The target is an HTH cro/C1-type domain-containing protein from Bacillaceae. The site considered here spans helices and adjoining loops, mixing charged side chains with hydrophobic patches and exposed backbone.

Target sequence: MTVLREIRESKGYTINEVSKGSQIPSSTLYDVESGRKGLITSRAKSIANFLGVPIENLFFATYYRAKLE

Starting antibody Fv: VH: QVQLQQSGAELVKPGASVKISCKASGYSSTSFFMNWVKQRPGKGLEWIGQIFPKLGITNYNGKFKGKATLTADKSSSTAYMQFSSLTSEDSAVYFCARISRSARGAFAYWGQGTTLTVSS VL: DIQMTQTTSSLSASLGDRVSISCRASQDVSKLLNWYQQKPDGTVKLLIHYGDKLASGVPSRFSGSGFGTDYSLTITNLEQEDIATYFCQQHFTGSITFGAGTKLEIK

The two are predicted to dock like this:
């Protein structure tokens, strides 16, 4: 069980309610919450803002992009 | 059958610190947010913040950031709220309240309240 | 933060009456709106969750209604034990807020 799912369930939200509040499709949230799919930063921030939880508590940032000159 | 038992009343001087406890019993779970609520005499309810004891994740009302610190001891099923630099504005009754999934995250269980009096 | 407004701060009614207490949110809370009762001794209990769902053990003379931004708690056949302050509360966002409360007295 992902931290995202635990937080969502512990706050009493359904996936559809998170979808409405984050403006991310429910099917995407299902896959993300199960750990099968990642998200771009803007979508991850939207979920974190809706839940009121720091983004770093919900998601790993597993990649770094090289800085442009 | 969840029961929340809070520590007893506190009488403290301005500038002091205090730590209030809330022990959960009955069907125990660290997988639920524990919430803290302030009520000044004759006033409404004001949400302070919440903690998810399993992972130590906290979320605060901006008014209480830097004033209140929420912690939990998973092994004893006890949540704590600590205030520092107390003033008379902090005199209030403080409640812990736990959410329930069957009530869609409403505060289904409430502690009895802890009265804090800050006086010189 | 979502502001919760209960415009009536106190309400006086007679035994057997029907009363309604209003609560307005500053934005759509998608029925993630709860009602709590605080008795004069200070004890608090959940009455209504998800806008209109009766909590376990609460008498059916209590009911909730509303959607979007506008919600109401209705109490029918008022009894002496209904002397209390009633608070609405939203939890649609991670920043939980309460209404200021409506104190009910029975004359």
């Amino acid at each position: 069980m992902t931290v995202l799912r635990e937080i969502r369930e512990s706050k009493g939200y359904t996936i559809n309610e998170v979808s409405k509040g984050s403006q991310i499709p429910s099917s995407t949230l299902y896959d993300v919450e199960s750990g099968r799919k990642g998200l771009i930063t803007s979508r991850a921030k939207s979920i974190a803002n809706f839940l009121g939880v720091p983004i770093e508590n919900l998601f790993f940032a597993t990649y770094y992009r090289a800085k442009l000159e | 059958q969840v029961q929340l038992q809070q520590s007893g009343a506190e009488l403290v001087k301005p500038g002091a610190s205090v730590k209030i406890s809330c022990k959960a019993s009955g069907y125990s779970s660290t997988s639920f947010f524990m919430n803290w609520v302030k009520q000044r005499p004759g006033k409404g309810l004001e949400w302070i913040g919440q903690i998810f004891p399993k992972l130590g994740i906290t979320n605060y009302n901006g008014k209480f950031k830097g004033k209140a610190t929420l912690t939990a001891d998973k092994s004893s099923s006890t949540a704590y709220m600590q205030f520092s630099s107390l003033t008379s504005e902090d005199s209030a009754v403080y409640f812990c309240a736990r959410i329930s999934r069957s009530a869609r995250g409403a505060f289904a269980y409430w502690g009895q309240g802890t009265t804090l009096t800050v006086s010189s | 933060d979502i502001q919760m407004t209960q415009t009536t701060s106190s309400l006086s009614a007679s035994l057997g009456d029907r009363v309604s207490i209003s609560c307005r949110a500053s934005q759509d809370v998608s029925k993630l709106l709860n009602w709590y009762q605080q008795k004069p001794d200070g004890t608090v209990k959940l009455l209504i969750h998800y806008g209109d769902k009766l909590a376990s053990g609460v008498p059916s003379r209590f009911s909730g209604s509303g959607f979007g931004t506008d919600y109401s708690l209705t109490i029918t056949n008022l009894e002496q034990e209904d002397i209390a302050t009633y608070f609405c509360q939203q939890h649609f966002t991670g920043s939980i807020t309460f209404g200021a409360g409506t104190k009910l007295e029975i004359k």

Numbering is sequential along each chain, and residues not marked heavy-chain or light-chain belong to the target. All structures and binding effects, however plausible, are computed rather than measured. Each mutant is built on and compared with the reference, the best design so far.

## Mutant 1: CDR-H2 and CDR-L3

Heavy-chain p.Phe52Tyr alters a ring lying against Glu6, Ile7 and Ser10, while light-chain p.His91Ile replaces a residue whose backbone hydrogen-bonds to Tyr13. Predicted affinity is higher, and both substitutions enter the reference.

The tyrosine keeps the packing and adds a hydrogen bond to Glu6, whereas the isoleucine only grazes Tyr13. The new hydroxyl may help, but this pairing cannot separate the contributions.

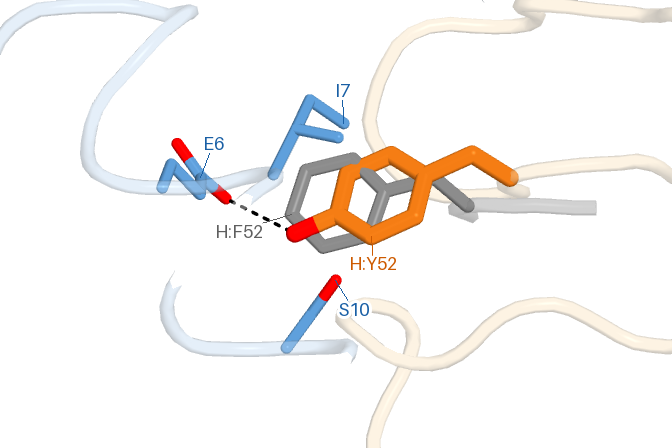
Heavy-chain p.Phe52Tyr beside Glu6, Ile7 and Ser10, with the old side chain gray, the new one orange and target residues blue. Here and below, any dashes link polar atoms that lie close in one sampled model; a bond that most other predictions lack is treated as absent in the text.

## Mutant 2: CDR-L3

Light-chain p.Thr93Gly removes a side chain with no lasting target contact. This is predicted to strengthen binding and is carried forward.

The glycine backbone hydrogen-bonds to Tyr13, and heavy-chain Gln50 gains a bond to Lys11. Glycine's flexibility probably lets the loop settle against the target.

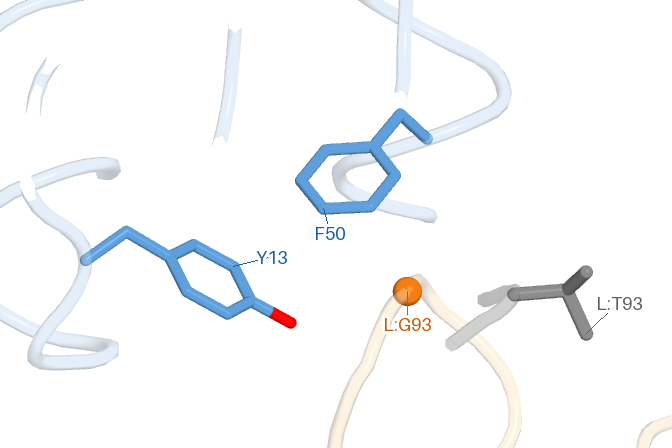
Light-chain p.Thr93Gly with Tyr13 and Phe50.

## Mutant 3: CDR-H3 and CDR-L1

Heavy-chain p.Ile99Leu changes a residue skimming Ser10 and Lys11, and light-chain p.Leu32Lys one resting on Tyr13 and Glu17. Predicted affinity is higher, making this the reference.

The new leucine sits against Lys11. The lysine preserves its predecessor's packing, adding a salt bridge to Glu17 and a hydrogen bond to the Gly12 backbone. Its long stem and positive tip seem suited to neighboring aromatic and acidic residues, though either substitution could be responsible.

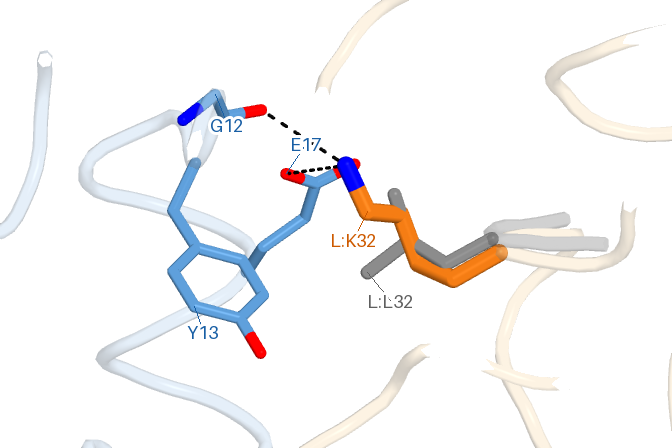
Light-chain p.Leu32Lys with Gly12, Tyr13 and Glu17.

## Mutant 4: CDR-H1 and CDR-L3

Heavy-chain p.Phe33Val replaces a ring covering Ile7, Ser10 and Lys11. Light-chain p.Gly94Ser alters a residue bonded backbone to backbone with Phe50. Predicted affinity is far lower, so the reference stands.

The model cannot place this mutant reliably, leaving its contacts unknown. Valine may be too small, or serine may disturb the loop.

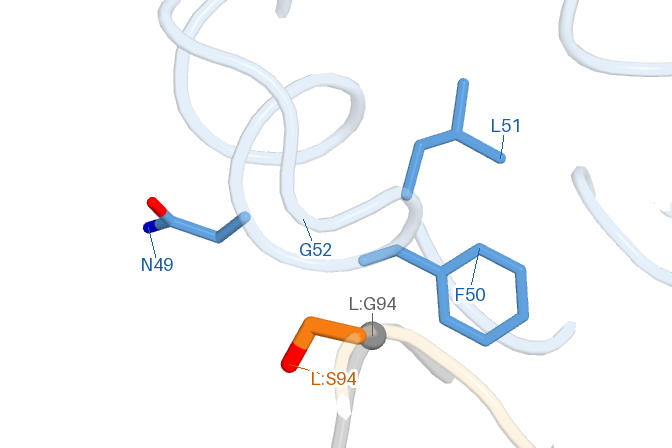
Light-chain p.Gly94Ser with Asn49, Phe50, Leu51 and Gly52.

## Mutant 5: CDR-H2

Heavy-chain p.Leu55Tyr exchanges a side chain that leans on Val3. Predicted affinity is essentially unchanged, and the leucine stays.

Tyrosine still meets Val3 and also contacts and hydrogen-bonds to Glu6. That bond may merely repay the cost of displacing water.

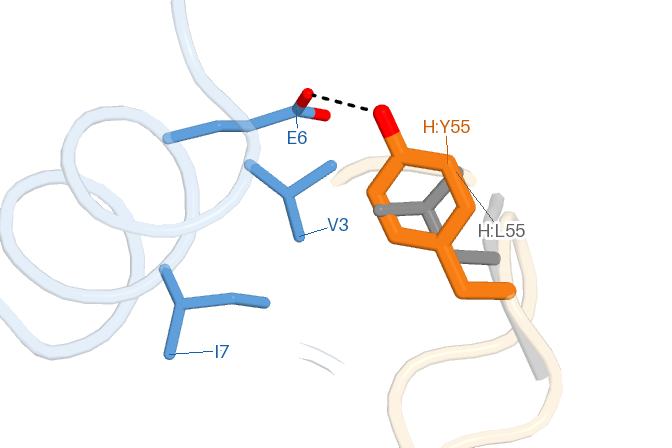
Heavy-chain p.Leu55Tyr with Val3, Glu6 and Ile7.

## Mutant 6: CDR-L3

Light-chain p.Ile91His restores the starting residue where the reference's backbone now bonds to Tyr13. The reversal is predicted to weaken binding and is dropped.

Histidine keeps that bond, but heavy-chain Tyr52 loses its bond to Ser10 and heavy-chain Arg101 its packing against Glu9. Isoleucine may therefore help indirectly, by positioning nearby loops.

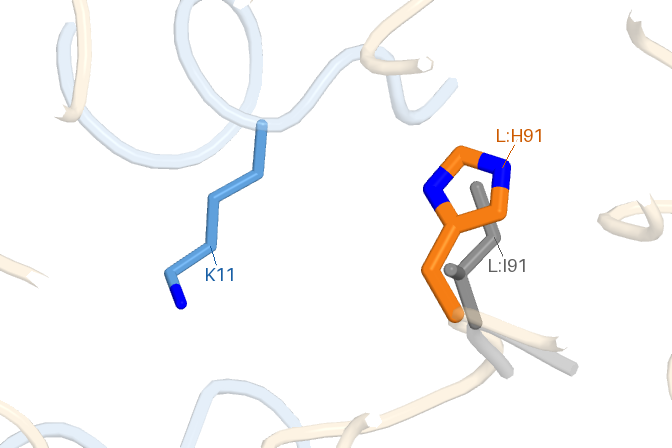
Light-chain p.Ile91His with Lys11.

## Mutant 7: CDR-H3

Heavy-chain p.Ser100Asp puts a negative charge where serine makes no consistent target contact. Predicted affinity stays about level, and the reference is retained.

Aspartate does not engage the target either, which probably explains the indifference, although heavy-chain Arg101 gains contact with Ser10.

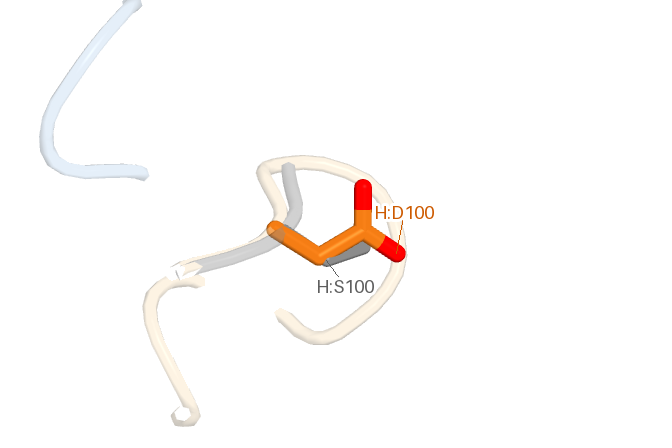
Heavy-chain p.Ser100Asp, with no target residue near enough to show.

## Mutant 8: CDR-H2 and CDR-L2

Heavy-chain p.Ile57Val shortens a side chain nestled against Ile7, Val53 and Asn57, while light-chain p.Tyr50Phe takes the hydroxyl from a ring brushing Glu17. Predicted affinity is lower, and neither is kept.

Both positions retain their partners, though heavy-chain Tyr52 loses its bond to Ser10. Valine may fill the space less snugly, but the contacts do not settle the cause.

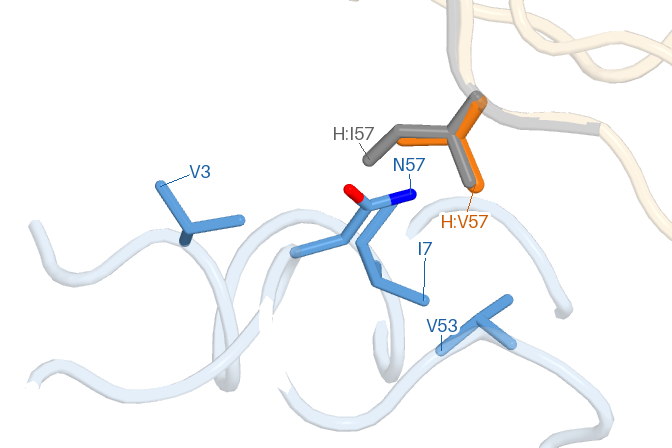
Heavy-chain p.Ile57Val with Val3, Ile7, Val53 and Asn57.

## Mutant 9: CDR-H2 and CDR-H3

Heavy-chain p.Asn59Tyr replaces an amide that touches Gly52 and hydrogen-bonds to its backbone. Heavy-chain p.Gly105Ala adds a methyl group at the fringe of Lys11 and Gly12. The pair is predicted to weaken binding greatly and is discarded.

Tyrosine meets Gly52 without the hydrogen bond, while alanine remains peripheral. The missing bond is a plausible cause, though alanine could also strain its loop.

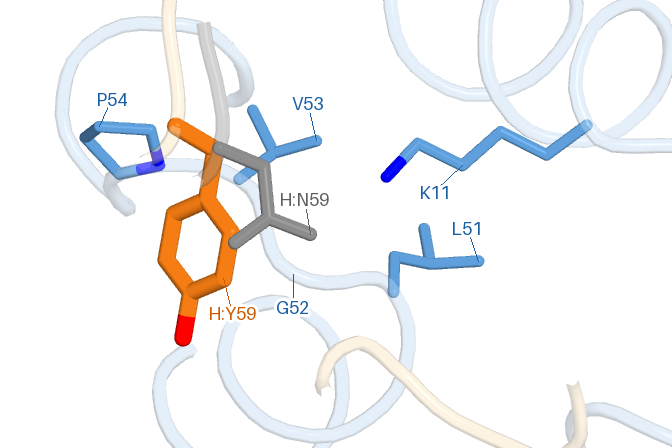
Heavy-chain p.Asn59Tyr with Lys11 and Leu51 through Pro54.

## Mutant 10: CDR-H2 and CDR-L3

Heavy-chain p.Lys54His changes a salt-bridge partner of Glu6, and light-chain p.Gly94Phe adds a ring where the backbone bonds to Phe50. Predicted affinity is lower, leaving the reference in place.

The antibody shifts on the target. Histidine offers Glu6 only a hydrogen bond, and phenylalanine trades the backbone bond for contact with Val53 and Pro54. The new packing apparently does not offset these losses.

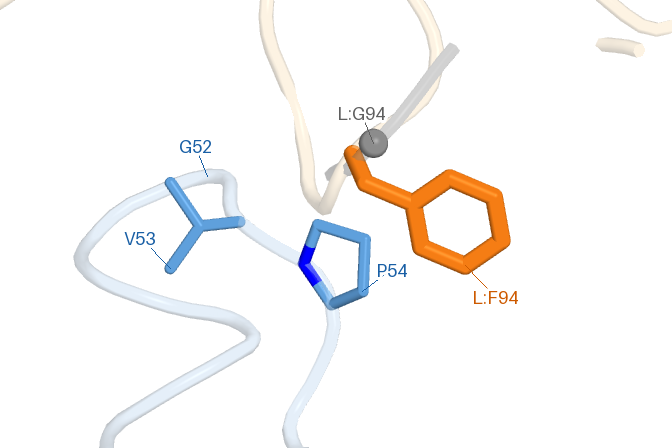
Light-chain p.Gly94Phe with Gly52, Val53 and Pro54, the old binder superimposed on the new pose.

## Mutant 11: CDR-L3

Light-chain p.Gly93Asn gives a side chain to a residue whose backbone bonds to Tyr13. It is predicted to weaken binding, so glycine remains.

Asparagine keeps the bond and adds contact with Phe50, so the contacts alone do not explain the result. Since threonine also fares worse here, the loop may prefer a shape that glycine adopts most easily.

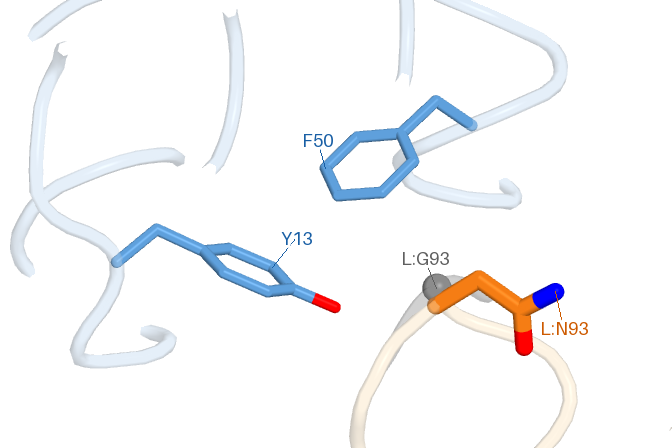
Light-chain p.Gly93Asn with Tyr13 and Phe50.

## Mutant 12: CDR-H2 and CDR-L1

Heavy-chain p.Ile57Gln makes the residue against Ile7, Val53 and Asn57 polar, while light-chain p.Asp28Glu lengthens the acid paired with Lys20. Predicted affinity is much lower, and both are set aside.

Glutamine stays on Val53 and hydrogen-bonds to Asn57 but leaves Ile7. Glutamate loses the salt bridge despite having the same charge. Poorer hydrophobic fit and a misplaced charge could each contribute.

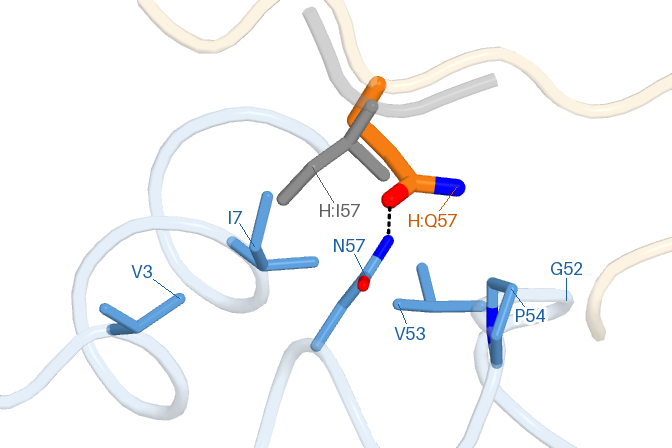
Heavy-chain p.Ile57Gln with surrounding residues including Ile7, Val53 and Asn57.

## Mutant 13: CDR-L1 and CDR-L3

Light-chain p.Lys32Leu reverts the residue engaging Gly12, Tyr13 and Glu17, and light-chain p.Gly93Thr reverts one whose backbone bonds to Tyr13. Together they are predicted to weaken binding sharply, so the reference holds.

Those interactions disappear: leucine lies against Phe50, and threonine only brushes Asn49. This supports a role for the lysine, although the threonine probably accounts for part of the drop.

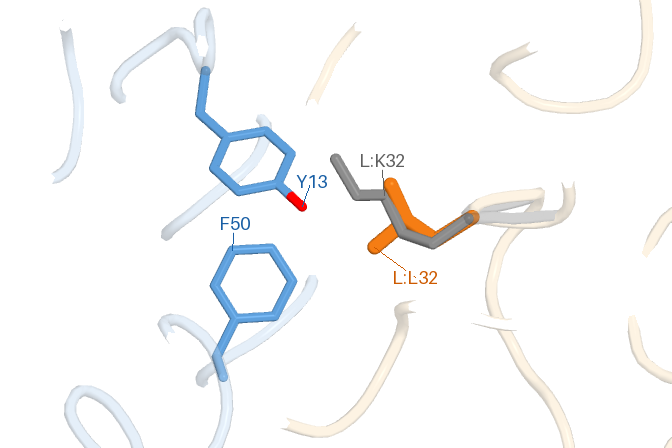
Light-chain p.Lys32Leu with Tyr13 and Phe50, the old binder superimposed on the new pose.

## Mutant 14: CDR-H2 and CDR-L3

Heavy-chain p.Tyr52Ser replaces a ring that spans Glu6, Ile7 and Ser10 and hydrogen-bonds to Glu6 and Ser10. Light-chain p.Phe92Ile replaces another against Lys20, Gly21 and Phe50. Predicted affinity is far lower, and neither is adopted.

No dependable model of the complex emerges. Loss of broad aromatic surfaces is a reasonable explanation, but each ring's share is unknown.

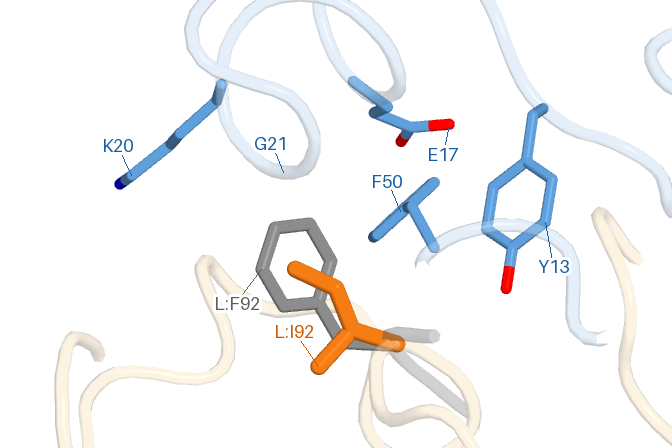
Light-chain p.Phe92Ile with Tyr13, Glu17, Lys20, Gly21 and Phe50, the mutant superimposed on the reference's pose.

## Mutant 15: CDR-H2

Heavy-chain p.Asn59Phe changes only the amide bonded to the Gly52 backbone. Predicted affinity is much lower, so asparagine is retained.

Like tyrosine in mutant 9, phenylalanine touches Gly52 without hydrogen-bonding. With no accompanying substitution, this is clearer evidence that the exposed backbone prefers a compact polar partner to a bulky ring.

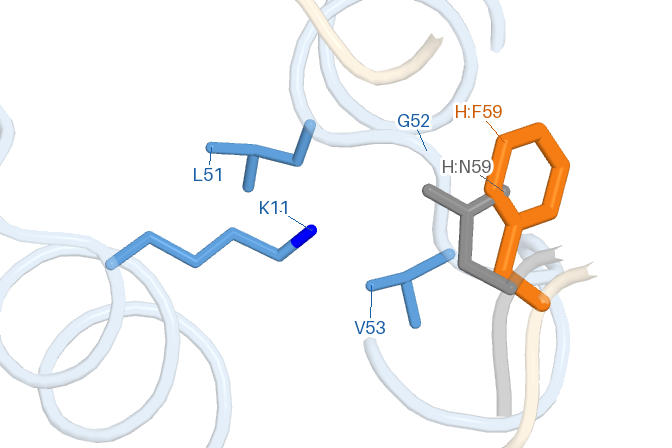
Heavy-chain p.Asn59Phe with Lys11, Leu51, Gly52 and Val53.

## Mutant 16: CDR-H2

Heavy-chain p.Tyr52Arg swaps the ring on Glu6, Ile7 and Ser10 for a flexible cation, while heavy-chain p.Ile57Val trims the residue against Ile7, Val53 and Asn57. The combination is predicted to weaken binding greatly and is not kept.

Arginine forms a salt bridge with Glu6 and still meets Ile7 but loses Ser10, and valine retains only faint contact with Asn57. Charge pairing seems unable to replace the lost fit.

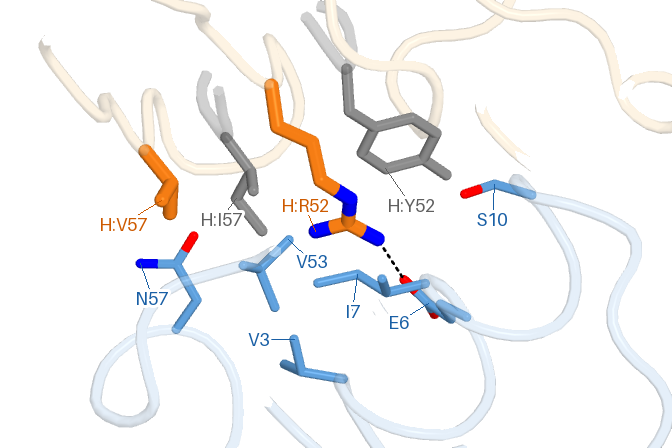
Heavy-chain p.Tyr52Arg and p.Ile57Val with Val3, Glu6, Ile7, Ser10, Val53 and Asn57.

## What the predictions favor

The best design overall is mutant 3, with far higher predicted affinity than the start and a confidently modelled interface. It carries heavy-chain p.Phe52Tyr and p.Ile99Leu with light-chain p.Leu32Lys, p.His91Ile and p.Thr93Gly.

Final sequence: VH: QVQLQQSGAELVKPGASVKISCKASGYSSTSFFMNWVKQRPGKGLEWIGQIYPKLGITNYNGKFKGKATLTADKSSSTAYMQFSSLTSEDSAVYFCARLSRSARGAFAYWGQGTTLTVSS VL: DIQMTQTTSSLSASLGDRVSISCRASQDVSKKLNWYQQKPDGTVKLLIHYGDKLASGVPSRFSGSGFGTDYSLTITNLEQEDIATYFCQQIFGGSITFGAGTKLEIK

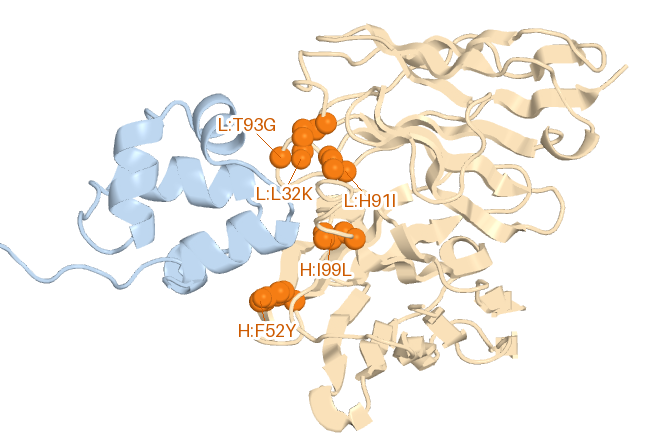
The whole final complex, with the target pale blue, the binder pale orange and side chains that differ from the start as orange spheres.

Single substitutions give the clearest guidance. The predictions favor a small hydrogen-bonding amide at heavy-chain 59 facing Gly52, glycine at light-chain 93 beside Tyr13, and isoleucine over histidine at light-chain 91.

Paired substitutions suggest, less certainly, aromatic rings at heavy-chain 33 and 52 and isoleucine at heavy-chain 57 around Ile7, with a ring at light-chain 92 and glycine at light-chain 94 against Phe50. They also point to complementary charges: heavy-chain Lys54 for Glu6, light-chain Lys32 for Glu17 and light-chain Asp28 for Lys20.

Tyrosine at heavy-chain 55 and aspartate at heavy-chain 100 are tolerated without predicted gain. The predictions argue against shrinking the hydrophobic contacts, placing a ring at heavy-chain 59, or adding side chains to the CDR-L3 glycines, even when doing so creates new contacts.